Client: The target is a YokE-like PH domain-containing protein from Tetragenococcus.

Target sequence: MNQSTKIENVINYVKAHDIDFTHSKYVLYGRTGATNASLFLFGGLGALSMKQYIMVLGENYLTLILLSMSGDFKESFTTISYDDIFDISFKKGLITNLFIFHTDNEKIKIRCNKKVIGMHWQSTNMDSCLNHPAIAKYV

Starting minibinder: MSTESDDEARARLRLTRREIREAIRFLGRNLAELEADAEEVDSPDDLEDIREDLPYIKRDLAIVAALV

Predicted starting complex, target first:
């Protein structure tokens, strides 16, 4: 059962972990290659570099919630202060869009599908996220 | 000396049959998406962003293949 396909489950996860959250329109599914984020799975495919996430744009922080390969929430998430981001690149592709967050230590690439089967919010929320104050000033 | 490499980490993974199939589907989808996006690349920088992802997909496929 894919927990992350239901926005209510995302909201419940956010509340349970006290994640910086303002509105469900600032939630996106995405994936990335290896990051330096401290993300760890108990058993299974934790060593794989390709990960999938729910990205949450809060008031002060961007949060990446780790998903299992089946789309269930893991107990691992990474927060990034907007204060640590000095530039954001946004690149359109045929079926995905690419966010690149430039920080002092690394670039963090999140590839977000324009549409995701079962996540009917993805395309609408893409537009909302591009208008988020922390994103819009760079893109 | 290199026996402490990523290969050893891959060997220590314990995968269920379901997790392996889900990983294959995930990586296959990622590769197909990169292929599709590569057809619309307009600049060398955009091509490089796609090229940067390929080694990770290749590595991860090798990890999964070693476990099946």
């Amino acid at each position: 059962m894919n927990q992350s396909t239901k926005i209510e489950n995302v909201i419940n996860y956010v509340k349970a972990h006290d994640i910086d959250f303002t509105h469900s329109k600032y939630v996106l599914y995405g994936r990335t290659g290896a990051t330096n984020a401290s993300l760890f799975l108990f058993g299974g495919l934790g060593a794989l570099s390709m990960k999938q996430y729910i990205m949450v744009l809060g008031e002060n922080y961007l949060t990446l919630i780790l998903l299992s390969m089946s789309g269930d929430f893991k107990e691992s998430f990474t927060t990034i202060s907007y204060d640590d981001i000095f530039d954001i690149s946004f690149k359109k592709g045929l079926i995905t869009n690419l966010f690149i967050f430039h920080t002092d230590n690394e670039k963090i690439k999140i590839r977000c599908n324009k549409k995701v089967i079962g996540m009917h919010w993805q395309s609408t929320n893409m537009d909302s996220c591009l208008n988020h104050p922390a994103i819009a000033k760079y893109v | 000396m290199s026996t402490e490499s990523d290969d050893e980490a891959r060997a220590r993974l314990r995968l269920t049959r379901r997790e392996i199939r889900e990983a294959i589907r995930f990586l296959g989808r990622n590769l197909a998406e990169l292929e599709a996006d590569a057809e619309e690349v307009d600049s060398p920088d955009d091509l490089e962003d796609i090229r940067e992802d390929l080694p990770y997909i290749k590595r991860d496929l090798a990890i999964v293949a070693a476990l099946v």

Consultant: Every structure and outcome here is a computer prediction, not a measurement.

Client: What do L27M and I63V do, one in each binder helix?

Consultant: Predicted binding is reduced. Both keep the side chain hydrophobic, but neither this mutant nor the start docks convincingly, so contacts cannot explain the difference. The start remains the template, the design we build on.

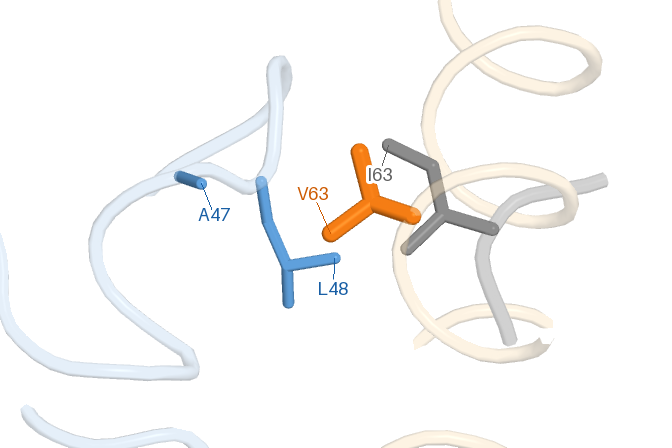
I63V near target A47 and L48, with the old side chain gray, the new one orange and target residues blue. Each close-up shows one of several predicted models, with close polar atoms joined by dashes; the text follows the consensus of the predictions, so the two can differ.

Client: And E33Q with D37E, in helix 1?

Consultant: Predicted binding is unchanged, so neither is kept. A pose does emerge: Q33 hydrogen-bonds to target N113, while E37 lies against the target's G93–I95 loop and hydrogen-bonds to the backbone of L94, I95 and T96.

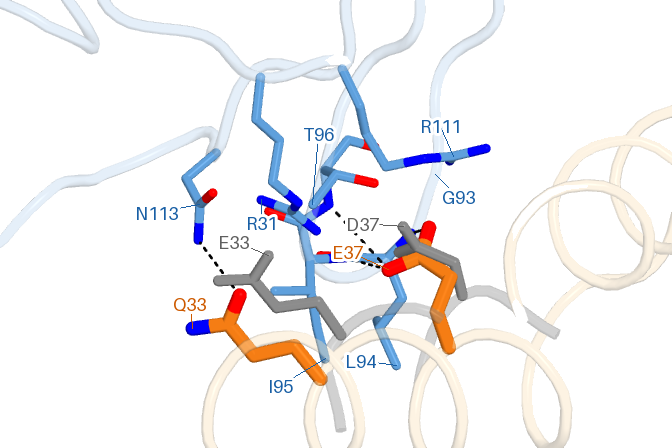
E33Q and D37E with target R31, G93–T96, R111 and N113.

Client: What about N30T?

Consultant: It improves predicted binding and gives a new template. The binder now has a credible pose, with T30 against target R31. Threonine's methyl group may suit the nonpolar stem of that arginine better than asparagine's amide does.

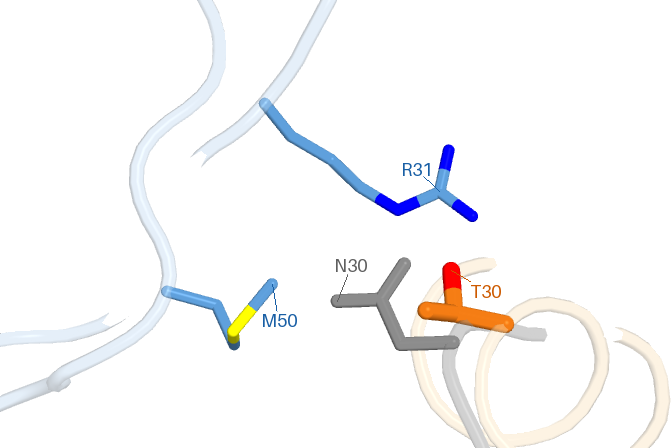
N30T beside target R31 and M50.

Client: How do R12A and R18K fare?

Consultant: They leave predicted binding essentially unchanged and are not adopted. Position 12 only grazes the target loop around G46 and A47 either way, and K18 loses the arginine's faint touch on target S70. Both positions look peripheral.

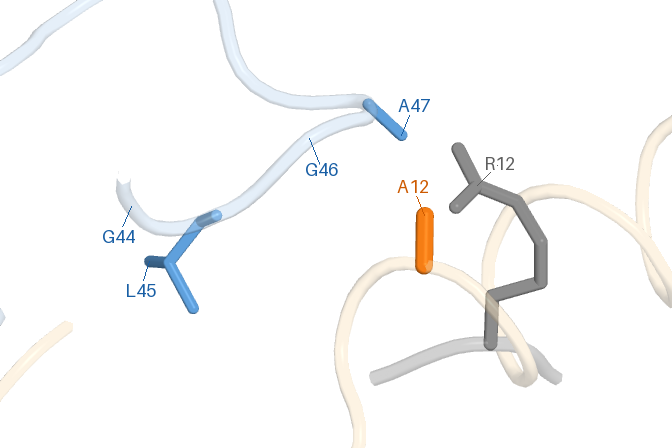
R12A by target G44–A47.

Client: What happens with D53E, in helix 2?

Consultant: Predicted binding is greatly improved, and this becomes the template. D53 forms a salt bridge with target R111. E53 keeps it, reaches target R31 too, and packs against G33 and R111. The extra methylene probably lets the carboxylate span both arginines.

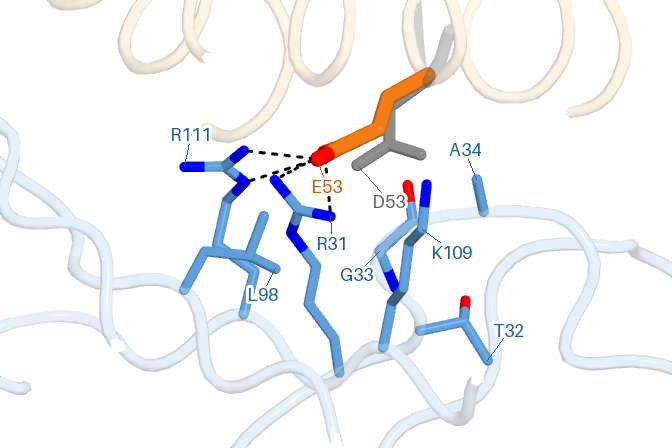
D53E among target R31–A34, L98, K109 and R111.

Client: And L34I?

Consultant: Predicted binding is sharply reduced, so leucine stays. L34 rests against target R111, whereas the mutant has no reliable pose. Isoleucine is just as hydrophobic but branches closer to the backbone, which suggests that shape matters here.

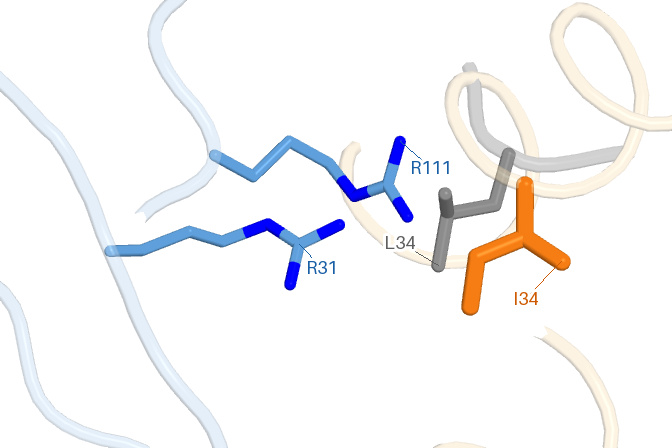
L34I next to target R31 and R111.

Client: What comes of R18E with Y56F?

Consultant: The pair greatly reduces predicted binding and is discarded. In the template, R18 brushes target S70 and Y56 packs against target S49; the mutant no longer docks convincingly. The charge reversal, the missing hydroxyl or both could be responsible.

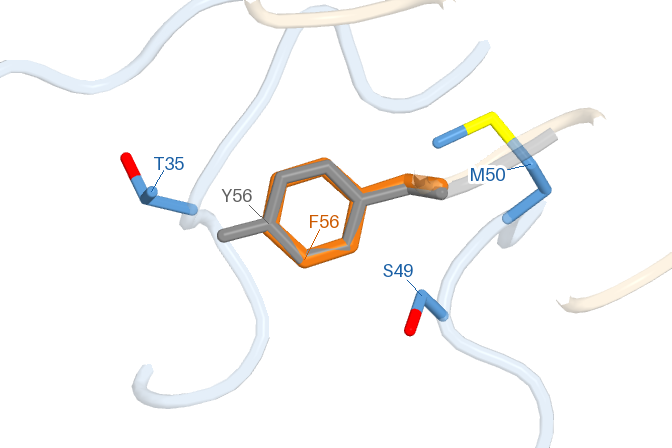
Y56F overlaid on the template's pose, with target T35, S49 and M50.

Client: How about E52Y?

Consultant: Predicted binding is reduced, and we keep glutamate. The tyrosine gains packing on target A34 but gives up the salt bridge to target K109. That charge pair seems worth more than the ring's contact.

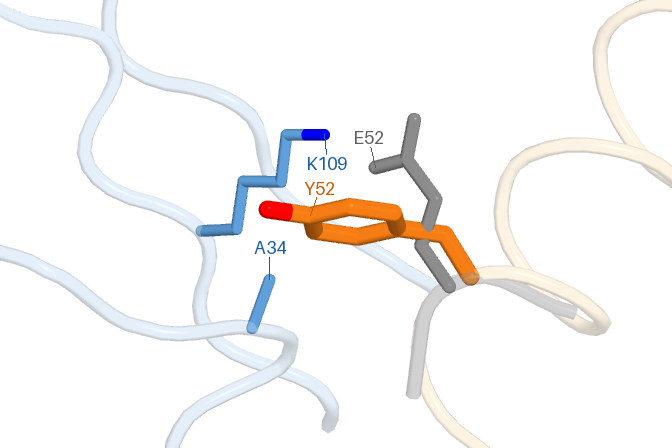
E52Y with target A34 and K109.

Client: What about E40A and I57V?

Consultant: Together they improve predicted binding, and both enter the template. Position 40 still touches target L94, and position 57 still touches target M50, so the contacts don't explain the gain. Removing a charge beside a leucine might help, but neither substitution can be credited alone.

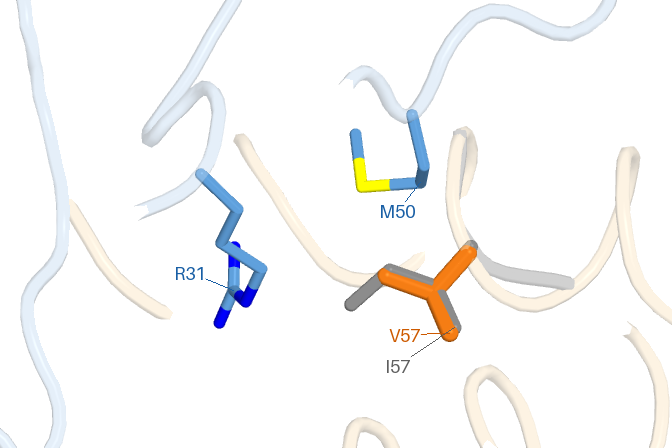
I57V near target R31 and M50.

Client: And T16F with E22A?

Consultant: Predicted binding is improved, making this the template. T16 has no lasting contact, whereas F16 packs against target L45. A22 keeps the glutamate's contact with target S70 and adds M69. Binder E19 also settles against M69 and hydrogen-bonds to the backbone of M69 and S70. The ring may cover a hydrophobic patch while the alanine makes room, though their shares are unknown.

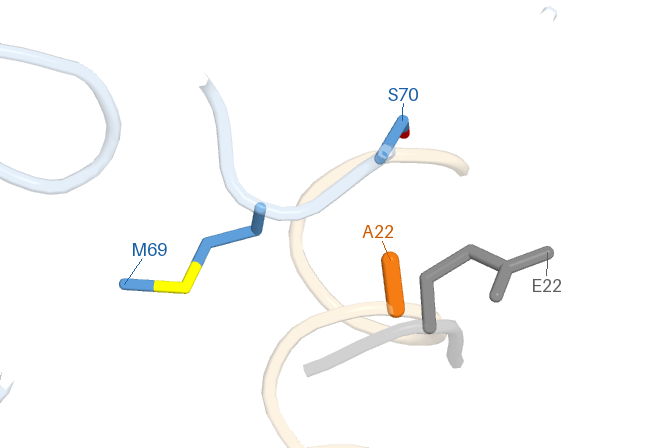
E22A beside target M69 and S70.

Client: What does E53D do in this template?

Consultant: It reduces predicted binding, so E53 stays. Aspartate pairs with target K109 and R111, but loses the bridge to R31 and the packing on G33 and R111. Binder E33 picks up R31, apparently without making up the loss. This again suggests that reach matters as well as charge.

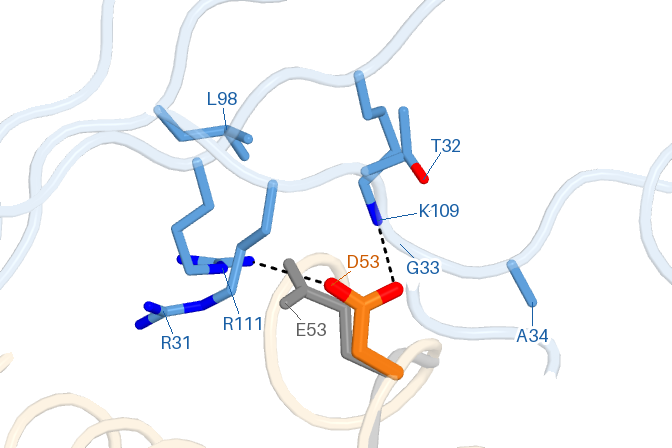
E53D among target R31–A34, L98, K109 and R111.

Client: How do A36I and D45S fare?

Consultant: With these, predicted binding is reduced, and neither is kept. A36 only skims target L94 and I95, while I36 packs against I95. S45 turns a glancing contact with target K91 into a hydrogen bond. These added contacts don't account for the decline.

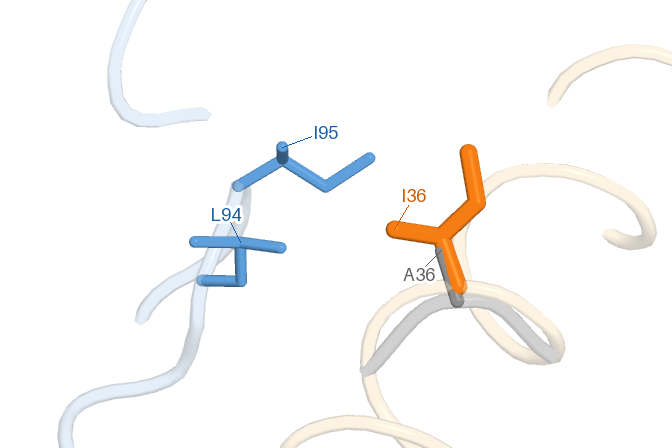
A36I next to target L94 and I95.

Client: What about R18E with E53G?

Consultant: Predicted binding is greatly reduced, so the template stands. No dependable pose remains. Glycine removes the side chain that bridges target R31 and R111, and can loosen a helix. That is a plausible cause, but R18E, which replaces an arginine grazing target M1 and S70, appears in the earlier collapse with Y56F too.

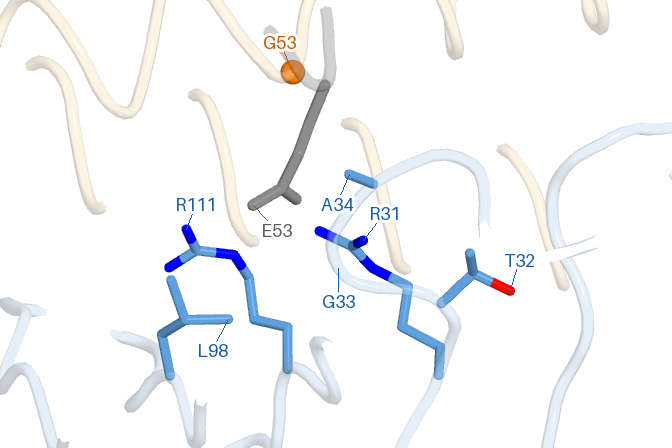
E53G overlaid on the template's pose, with target R31–A34, L98 and R111.

Client: And R10A with A36I?

Consultant: This mutant shows reduced predicted binding and is set aside. Position 10 makes no sustained contact either way. I36 presses on target L94 and I95, and binder I20 gains target L45, but binder F26 loses target M69. Since both A36I mutants fall back, its bulk may be shifting helix 1.

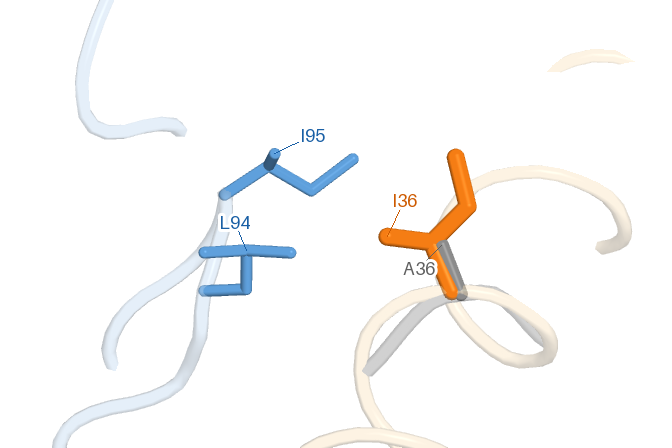
A36I with target L94 and I95.

Client: What happens with E19M and L34F?

Consultant: Predicted binding is steeply reduced, and both are dropped. M19 packs against target L45 but gives up the glutamate's hydrogen bonds to target M69 and S70. F34 touches target R31 as well as R111, while binder E53 loses its R31 bridge and its packing on R111. Lost hydrogen bonds, crowding at the arginines or both may be the cause.

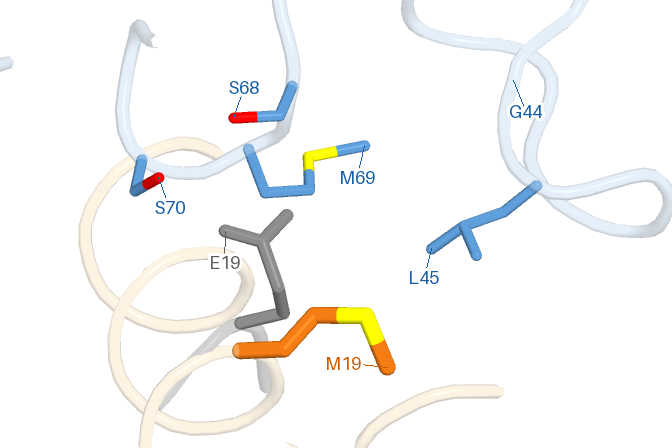
E19M among target G44, L45 and S68–S70.

Client: What does D45S do alone?

Consultant: Predicted binding is unchanged, as is the template. Serine again hydrogen-bonds to target K91, which the aspartate scarcely reaches, with no evident benefit. That points to A36I as the likelier liability in their earlier pairing.

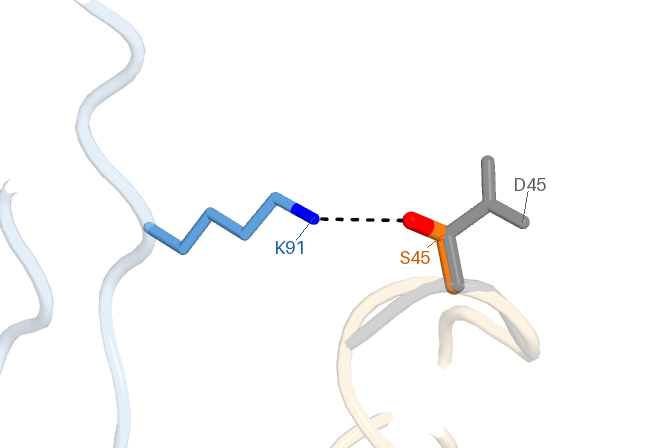
D45S beside target K91.

Client: How about D37H?

Consultant: It reduces predicted binding, so aspartate stays. D37 hydrogen-bonds to the backbone of target L94, I95 and T96, and to the T96 side chain. Of those bonds, histidine keeps only the one to L94, and binder L34, A40 and D46 lose packing contacts. A carboxylate probably fits this loop's backbone NH groups better than a ring can.

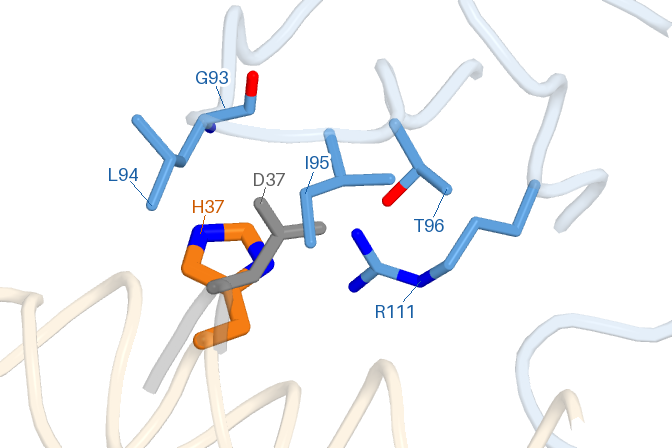
D37H with target G93–T96 and R111.

Client: And I20V with D45S?

Consultant: Predicted binding is about the same, and neither is carried forward. V20 loses the isoleucine's light touch on target L45, and S45 hydrogen-bonds to target K91 as before. Neither contact seems to matter much.

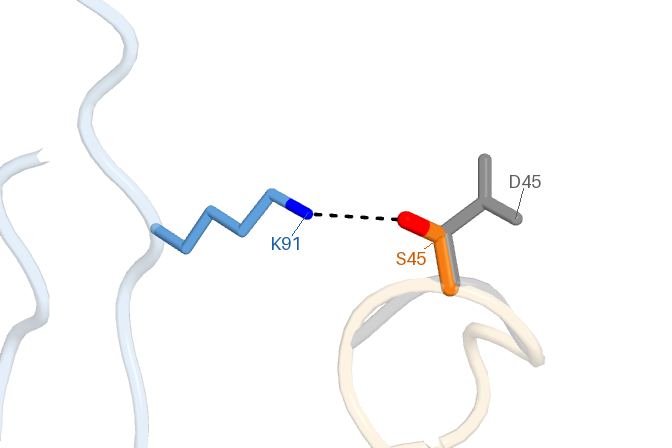
D45S near target K91.

Client: Which design is best overall?

Consultant: The template carrying T16F, E22A, N30T, E40A, D53E and I57V. Its predicted binding is greatly improved over the start, and its interface is modelled with confidence.

Final sequence: MSTESDDEARARLRLFRREIRAAIRFLGRTLAELEADAEAVDSPDDLEDIREELPYVKRDLAIVAALV

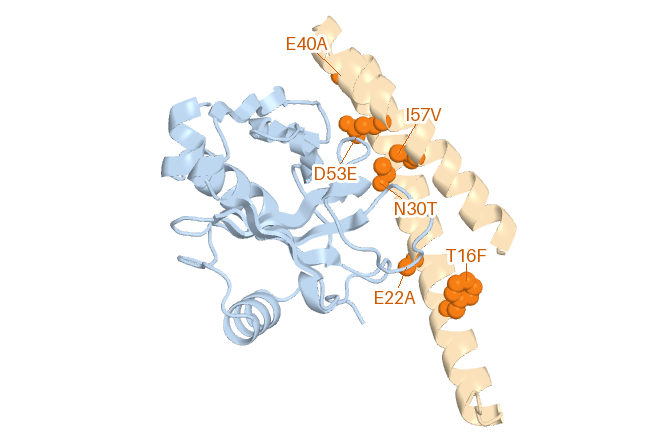
The final complex, with the target pale blue, the binder pale orange and side chains that differ from the start as orange spheres.

Client: So what does this target want from a binder?

Consultant: The predictions favor acids facing its basic strands. Binder E53 has the clearest support, spanning target R31 and R111. E52 pairs with target K109, and D46 and D49 pair with target K91. Beside the arginines, threonine at binder position 30 and leucine at 34 are preferred.

They also favor carboxylates that hydrogen-bond to the target's backbone: binder D37 at L94–T96, E19 at M69 and S70, and D60 at S49 and M50.

Nonpolar packing completes the modelled interface. Binder F16 meets target L45, F26, L27 and V57 gather on target M50, and I63 and V64 cover target L48. Alanines fit at binder positions 22 and 40. These preferences are less certain, since none is tested alone.

The predictions argue against shortening E53, putting isoleucine at 34, or replacing E52 with tyrosine or D37 with histidine. Extra bulk at 36 and glutamate at 18 look unfavorable too, as does E19M with L34F, though all appear only in pairs. Added contacts at the margins, as with S45, bring no predicted gain.